The target is an ASCH domain-containing protein from Lactobacillaceae.

Target sequence: MRMGLAHDQFLLVKQGSKTIEIRLNDEKRQQLKVGDTIVFEDTTTAQTQRRTVSALEKFTSFAELYHKYRGPQVGSAPTDSETKMVADTYQLYTVWQEASFGVLAIHLQPAF

Starting antibody Fv, numbered sequentially along each chain: VH: QVQLQESGPGLVKPSETLSLTCTVSGFSVSLYLYHWVRQAPGKGLEWLGVIFHGRNPDYNTPFTSRLTISVDTSKNQFSLKLSSVTAADTAVYYCARARSSYFDHWGQGTLVTVSS VL: EIVLTQSPDFQSVTPKEKVTITCRASQSVSNTLHWYQQKPDQSPKLLIKHASELESGIPSRFSGSGSGTDFTLTINSLEAEDAATYYCQQVHRPPVTFGQGTKLEIK

The predicted pose of the binder on its target:
């Protein structure tokens, strides 16, 4: 499966500090299975990298996800509060999209 | 345990501003979505708007010019102000917490009467 | 705006009967439809979330079904304490809307 990443998030995955990608559990993401390969594309440079899905974890809300996972592993600064991470995420997704699809934590490991 | 409680004046004069506060206990006001809903006597439920701390509220269309929803994190409260009220604004006002989309906690409601 | 139309508006029912309440959406709301019970002089209480998921602490005689535009709340063996007004709610698209309500009374 191909997925775009903003440049800063792409670098964090490449460095290995970001191990969880967060998306809506929309129709495209509902097709993911553990063991699948994701091809991430940097939306700025068009560079790509591959990761293997090691786990898929559903949440009702971004707040519940960030209560469990925070900081670099989700692509945030170590000092970011839960409120800041949720507020930043609502700049990308509407509260209505969250309500309709729910939230997916995609756990990543290196590809073969 | 999460609890919500509305407070404010029960009587408001026409053309004045209706002002209510919802006090949130047992959970942070800054971590979830909070809604205001009202119910005119003998009528159904009417959604007014939603706020997440740090973002602009979303308002139901008829209220966009008169309604302000805000958060006070120091008091763990969120508020409603409805300007230029008429008798049509007489209702029981509820605050509610949403767990994403469903409202899992409601305040007890407070009746606000708009009358001379 | 998504309009939710409930049926019936009112029903007088005998205890232990099965009661069915319908909610019809003017456009698809997927499964982002919730059911609430409101007893006289009380705030609404969540019964069913996401069309069919029973909320914790709600008796198993309550159930929900449907997706898209047609939804049903069922009470399989009505009890006297179930006399209330029932509302469906959609949160799929703003504004959040509720059905007009279905009032159940005990005969």
């Amino acid at each position: 499966m191909r997925m775009g990443l903003a440049h800063d998030q792409f670098l964090l995955v490449k460095q290995g500090s970001k191990t969880i990608e967060i998306r809506l559990n929309d129709e495209k993401r509902q097709q993911l299975k553990v063991g699948d390969t994701i091809v991430f594309e940097d939306t700025t440079t068009a560079q790509t990298q591959r990761r293997t899905v090691s786990a898929l974890e559903k949440f009702t809300s971004f707040a519940e996800l960030y209560h469990k996972y925070r900081g670099p592993q989700v692509g945030s600064a170590p000092t970011d509060s839960e409120t800041k991470m949720v507020a930043d995420t609502y700049q990308l997704y509407t509260v209505w999209q969250e309500a309709s699809f729910g939230v997916l934590a995609i756990h990543l490991q290196p590809a073969f | 345990q999460v609890q919500l409680q509305e407070s404010g004046p029960g009587l408001v004069k026409p053309s004045e501003t209706l002002s209510l506060t919802c006090t949130v206990s047992g959970f942070s006001v800054s971590l979830y979505l909070y809604h205001w809903v009202r119910q005119a006597p003998g009528k159904g439920l009417e959604w007014l708007g939603v706020i997440f701390h740090g973002r602009n509220p979303d308002y139901n269309t008829p209220f966009t010019s008169r309604l302000t929803i805000s958060v006070d994190t120091s008091k763990n409260q969120f508020s409603l102000k409805l300007s230029s009220v008429t008798a049509a604004d007489t209702a029981v006002y509820y605050c509610a917490r949403a767990r994403s989309s469903y409202f899992d906690h409601w305040g007890q409601g407070t009746l606000v009467t708009v009358s001379s | 705006e998504i309009v939710l139309t409930q049926s019936p508006d009112f029903q007088s029912v005998t205890p232990k009967e099965k009661v069915t309440i319908t909610c019809r959406a003017s456009q698809s709301v997927s499964n982002t439809l919730h059911w609430y019970q409101q007893k006289p002089d009380q705030s609404p209480k969540l019964l069913i979330k996401h069309a069919s998921e029973l909320e914790s602490g709600i008796p198993s005689r309550f159930s929900g079904s449907g997706s898209g535009t047609d939804f049903t709340l069922t009470i399989n063996s009505l009890e006297a304490e179930d006399a209330a007004t029932y509302y469906c709610q959609q949160v799929h698209r703003p504004p959040v809307t509720f059905g007009q309500g279905t009032k159940l009374e005990i005969k």

Every structure and binding outcome here is computed, and nothing has been measured.

The first design combines VL V91F and H92Q. VL Val91 rests against the target's Trp96, while VL His92 hydrogen-bonds to target Ser100 through both backbone and side chain. Once these changes are made, the predicted interaction is severely undermined. No reliable pose emerges, so crowding by phenylalanine and disrupted hydrogen bonding both remain possible causes.

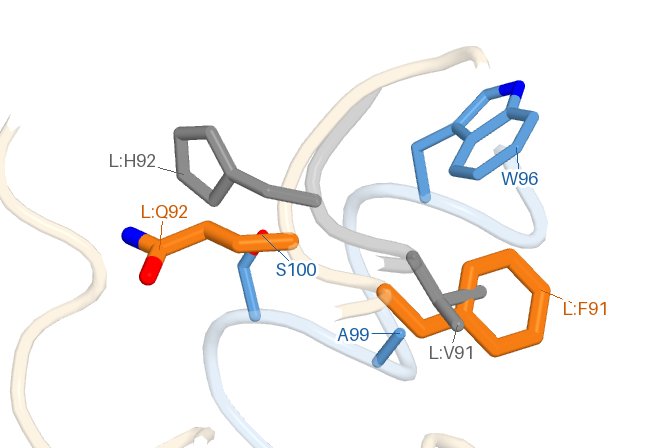
VL V91F and H92Q, with old side chains in gray, new ones in orange, and target Trp96, Ala99 and Ser100 in blue. The close-ups each come from a single predicted structure, whose polar contacts are dashed; the text counts only contacts that most of the models share.

VH R99Y replaces a CDR-H3 arginine that lies against target Glu64 and forms a salt bridge with it. The predicted verdict is a large loss relative to the start. The Fv cannot be placed confidently, probably because neutral tyrosine cannot replace the charge pairing.

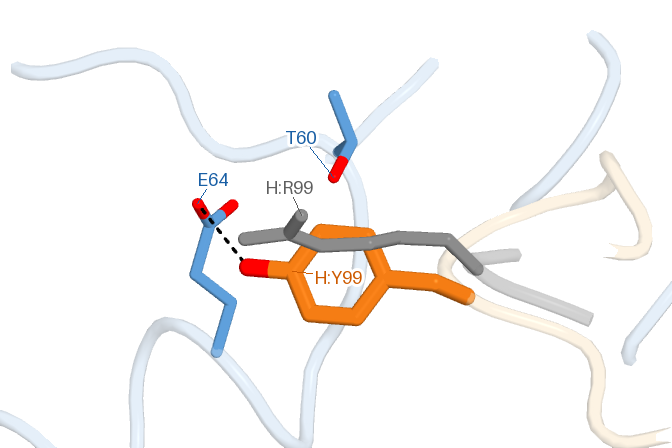
VH R99Y with target Thr60 and Glu64.

Consider VH F52Y, in CDR-H2, where phenylalanine contacts the target's helical residues Val86, Ala87 and Tyr90. Modelled binding is far worse than at the start, with no trustworthy pose. In this setting, the added hydroxyl may be hard to accommodate against a largely nonpolar patch.

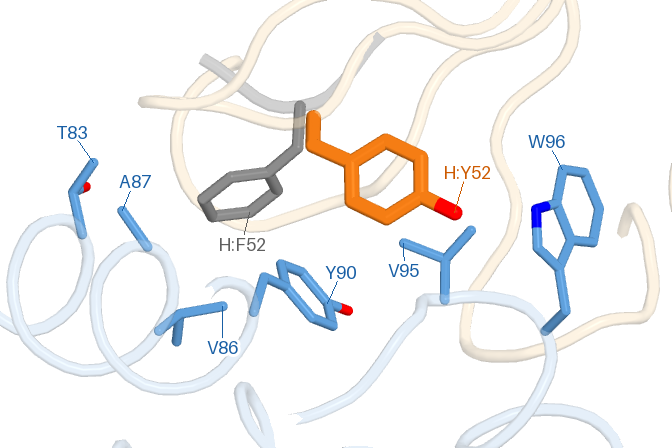
VH F52Y laid onto the earlier pose, near target Val86, Ala87 and Tyr90.

VL V91L lengthens the CDR-L3 valine that touches target Trp96. With this change, the predicted interaction is much weaker than the starting one, and the pose is uncertain. Leucine is still hydrophobic, which suggests that size or branching is the problem.

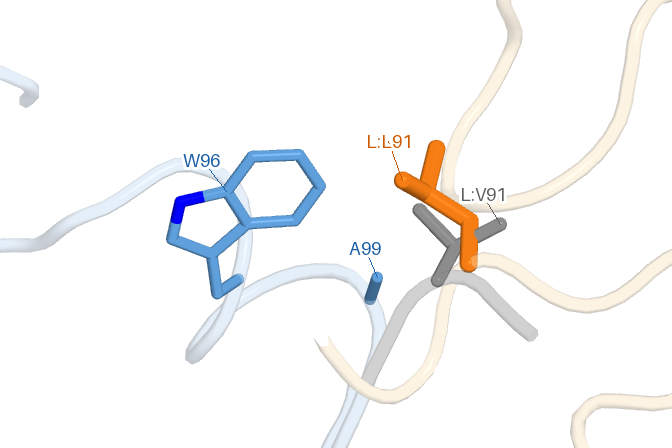
VL V91L with target Trp96 and Ala99.

VH H53P replaces a CDR-H2 histidine that only grazes target Thr83. The computed verdict is a large gain, making this the best design so far. Proline itself just brushes target Thr83 and Ala87, but VH Leu33 now reaches target Tyr90 and VH Phe52 adds Thr83, while VH Ser100 stops packing against target Thr60. Proline restricts the backbone, so it may hold the loop in a shape that helps nearby residues fit.

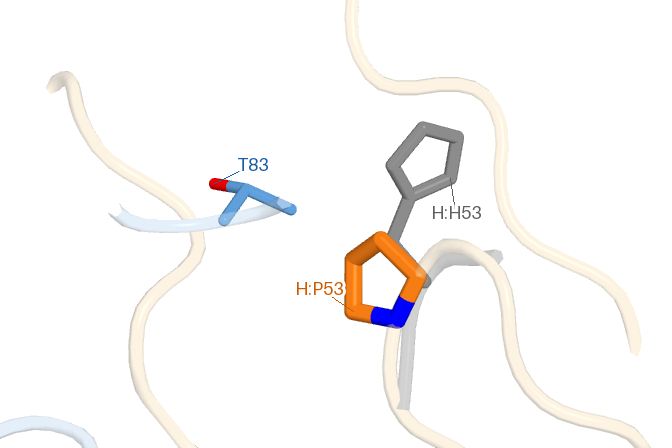
VH H53P with target Thr83.

With VH Pro53 carried forward, take VH F52Y again, where phenylalanine now touches target Thr83, Val86, Ala87 and Tyr90. Expected binding falls far below the best design so far, and no dependable pose results. Proline alone apparently does not make room for the hydroxyl.

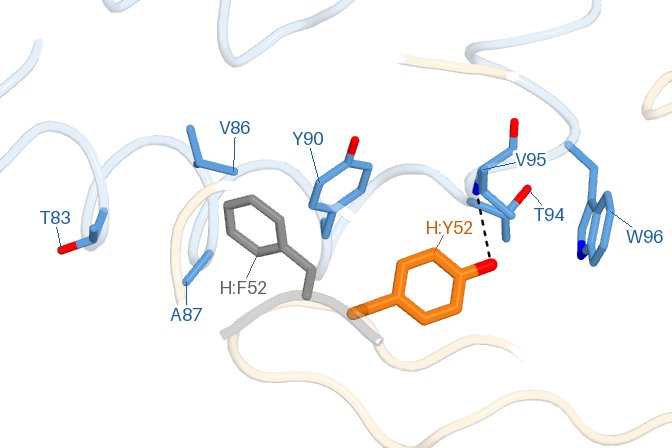
VH F52Y amid target residues including Thr83, Val86, Ala87 and Tyr90.

On the same background, VH R99Y removes the arginine paired with target Glu64. Once it is gone, the modelled interaction deteriorates sharply and the pose is unresolved. The repeated result supports the idea that this acidic spot needs a positive partner.

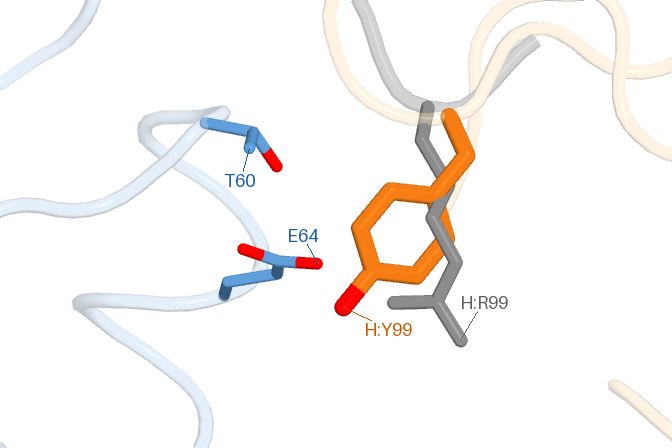
VH R99Y laid onto the earlier pose, beside target Thr60 and Glu64.

VL H92W swaps out the CDR-L3 histidine that hydrogen-bonds to target Ser100. The prediction is a heavy loss against the best design so far. There is no firm pose to inspect, but the larger indole may be unable to reproduce histidine's bonding geometry.

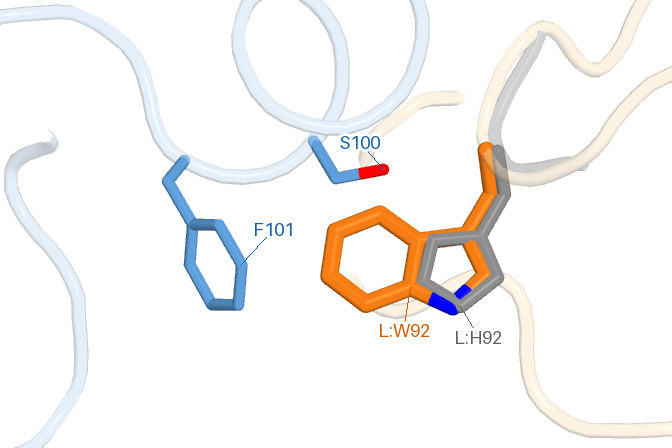
VL H92W laid onto the earlier pose, beside target Ser100 and Phe101.

Now consider VL H92L, at that same partner of target Ser100. It also worsens predicted binding greatly and leaves the placement in doubt. Leucine's side chain cannot hydrogen-bond and is much smaller than tryptophan's, so bulk alone seems unlikely to explain both results.

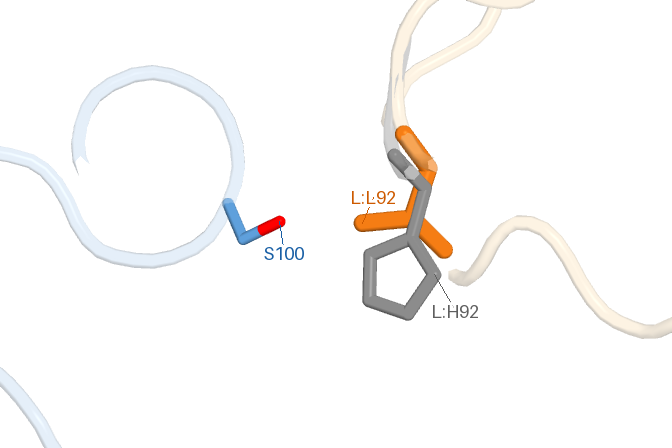
VL H92L with target Ser100.

VH R55I changes a CDR-H2 arginine lying against target Tyr90. Once it is made, the predicted interaction is strengthened, and Ile55 joins Pro53 in the best design so far. Isoleucine contacts target Ala87 as well as Tyr90. Elsewhere, VH Asp58 gains a hydrogen bond to target Trp96, and VH Ser100 regains its packing with target Thr60. A compact hydrophobic side chain plausibly suits this helical surface better than a flexible, charged one.

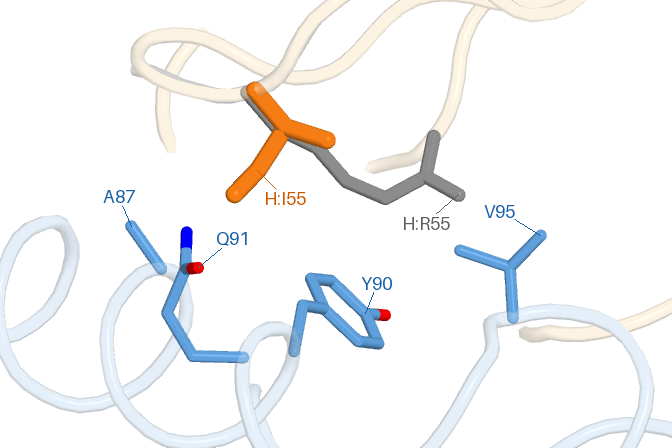
VH R55I with target Ala87, Tyr90, Gln91 and Val95.

VL R93Q alters a CDR-L3 arginine with no consistent target contact. The computed verdict is neutral, so the change is not kept. Glutamine only skims target Trp96, suggesting that this position contributes little.

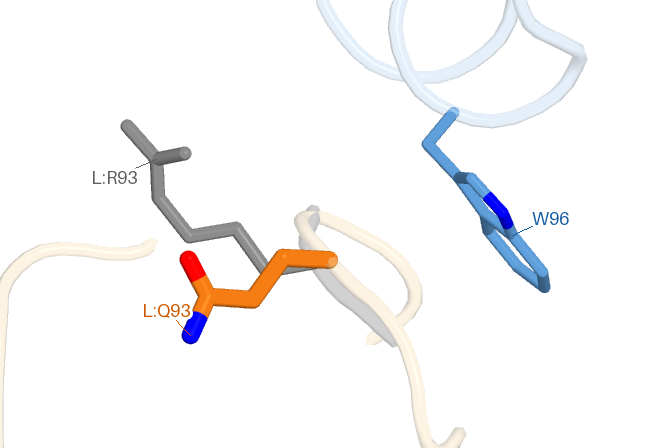
VL R93Q with target Trp96.

Take VL V96Y, at another CDR-L3 valine nestled against target Trp96. It is expected to bind far worse than the best design so far. No convincing pose appears, perhaps because tyrosine takes up space that the target's tryptophan needs.

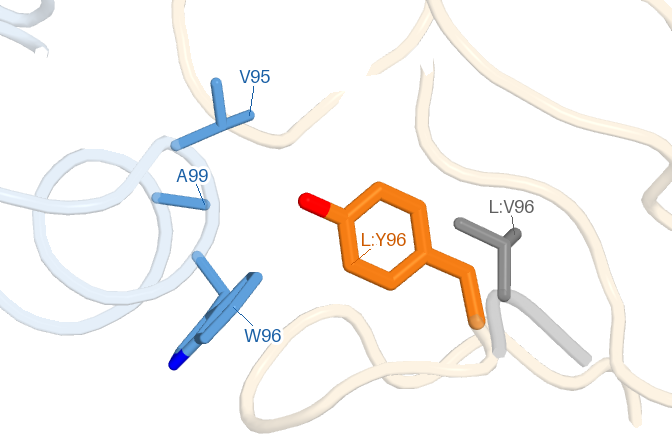
VL V96Y with target Val95, Trp96 and Ala99.

The next design pairs VH S101G with VL V96Y. The CDR-H3 serine touches target Ala99, and the valine touches target Trp96. With both replaced, the predicted interaction is again badly undermined, without a reliable pose. Any room or flexibility from glycine fails to rescue the tyrosine, and glycine's own effect is unknown.

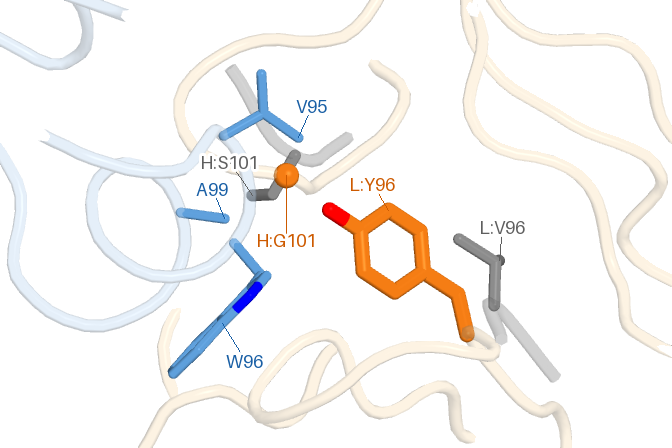
VH S101G and VL V96Y with target Val95, Trp96 and Ala99.

Another design combines VH F52Y and S100A. VH Phe52 contacts target Thr83, Val86, Ala87 and Tyr90. VH Ser100, in CDR-H3, sits against target Thr60 and Glu98 and hydrogen-bonds to the Thr60 backbone. The predicted verdict is a large gain over the best design so far, and both changes are carried forward.

Tyrosine keeps phenylalanine's packing partners except Ala87, while alanine keeps serine's packing without the hydrogen bond. CDR-H1 contacts shift too: VH Ser30 trades its contacts with target Thr83 for a hydrogen bond to Glu82, and VH Leu31 moves from target Glu82 to Ala63 and His67. The Fv may be seated slightly differently, making the hydroxyl acceptable. Neither change can take the credit, since S100A is never tested alone and the earlier F52Y designs also lack VH Ile55.

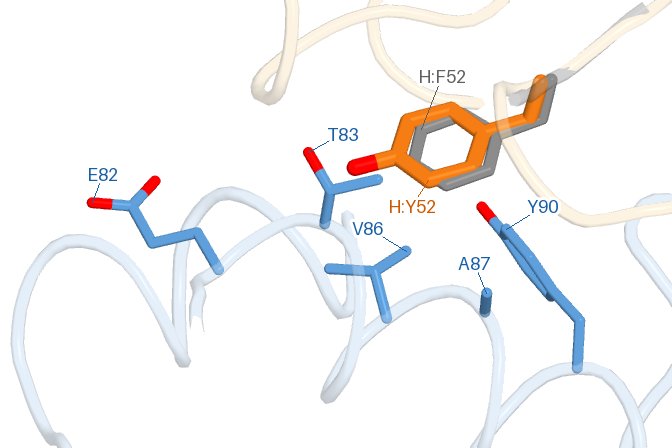
VH F52Y with target Glu82, Thr83, Val86, Ala87 and Tyr90.

Consider VH S28Q, at a CDR-H1 serine that just brushes target His67. It leaves modelled binding about level with the best design so far and is not adopted. Glutamine makes only glancing contact with target His67 and Glu82, probably too little to matter.

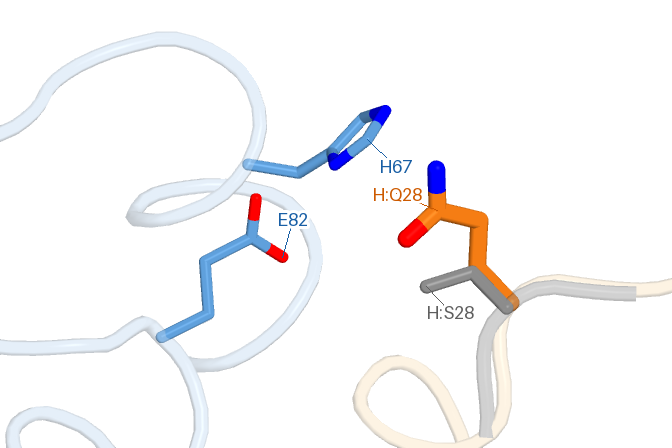
VH S28Q with target His67 and Glu82.

VH S28H replaces the same serine near target His67. Once it is made, the predicted interaction is essentially preserved, and serine stays. Histidine does pack against His67, but VH Arg99 loses its packing with target Thr60, so the effects may cancel or both be minor.

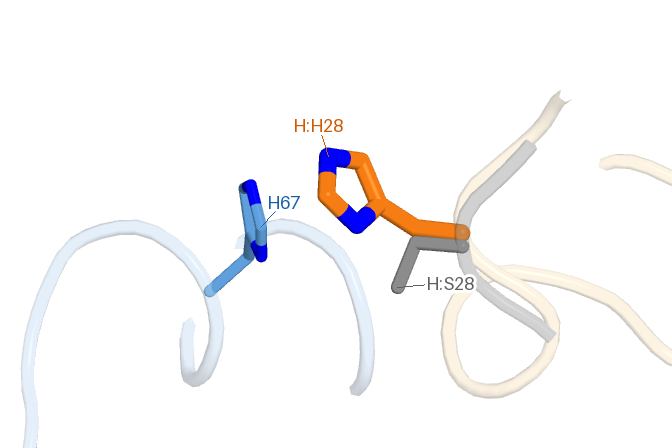
VH S28H with target His67.

VL T32Y changes the CDR-L1 threonine resting on target Ala99. The computed verdict is a large loss against the best design so far. Tyrosine keeps Ala99, packs against target Ser100 and hydrogen-bonds to its backbone, while VH Arg99 no longer packs against target Thr60. These contacts do not explain so large a drop.

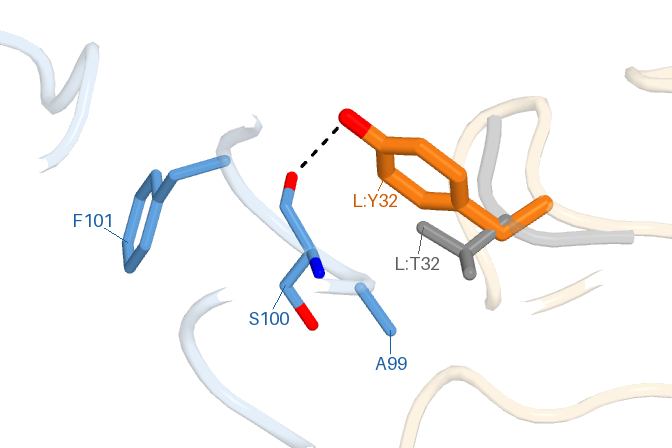
VL T32Y with target Ala99, Ser100 and Phe101.

Take VH L33V together with VL H92G. The CDR-H1 leucine touches target Tyr90 and Val95, and the histidine hydrogen-bonds to target Ser100. Predicted binding is far worse than for the best design so far. Valine keeps leucine's partners, but glycine loses the hydrogen bonds and only grazes target Trp96, Ala99 and Ser100. VH Ser30 also swaps its bond to target Glu82 for packing with Thr83, and VH Leu31 leaves target Ala63 and His67 for Glu82 and Thr83. Losing histidine is a plausible cause given its other replacements, though L33V may contribute.

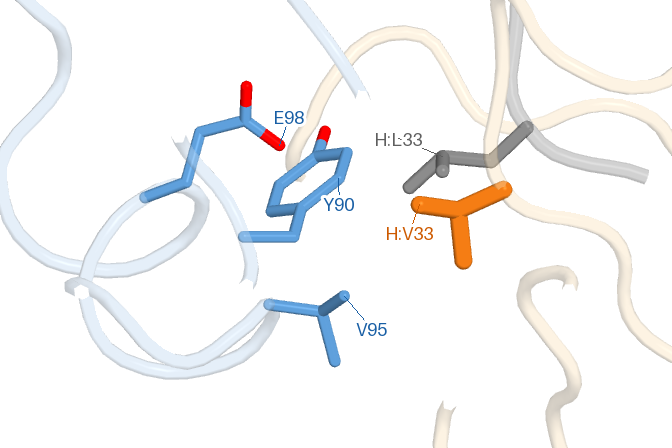
VH L33V with target Tyr90, Val95 and Glu98.

The best design overall carries VH F52Y, H53P, R55I and S100A, with VL unchanged. Its interface is confidently modelled, and it is predicted to bind far better than the start.

Its sequence: VH: QVQLQESGPGLVKPSETLSLTCTVSGFSVSLYLYHWVRQAPGKGLEWLGVIYPGINPDYNTPFTSRLTISVDTSKNQFSLKLSSVTAADTAVYYCARARASYFDHWGQGTLVTVSS VL: EIVLTQSPDFQSVTPKEKVTITCRASQSVSNTLHWYQQKPDQSPKLLIKHASELESGIPSRFSGSGSGTDFTLTINSLEAEDAATYYCQQVHRPPVTFGQGTKLEIK

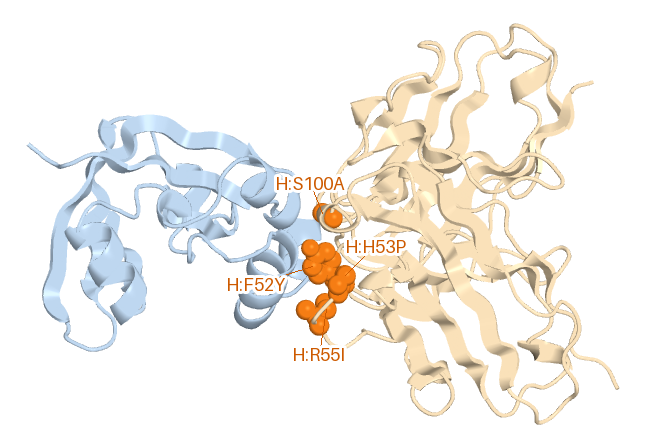
The whole final complex, with the target in pale blue, the binder in pale orange and side chains that differ from the start as orange spheres.

For this target, the predictions favor a hydrophobic cradle around its Trp96, built from VH Trp47 and Val50 and VL Val91, Pro94 and Val96, with a hydrogen bond from VH Asp58. Along the target's helical face from Thr83 to Tyr90, they favor proline at VH 53 and a compact hydrophobe such as isoleucine at VH 55, alongside VH Leu33 and an aromatic ring at VH 52. Tyrosine there fares well only in designs that also have VH Ile55 and Ala100.

The polar anchors to keep are VH Arg99 opposite target Glu64 and VL His92 opposite target Ser100. VH 28 and VL 93 appear indifferent to the changes tried. The predictions argue against larger side chains at VL 32, 91 and 96, even where, as at VL 32, the extra bulk adds contacts.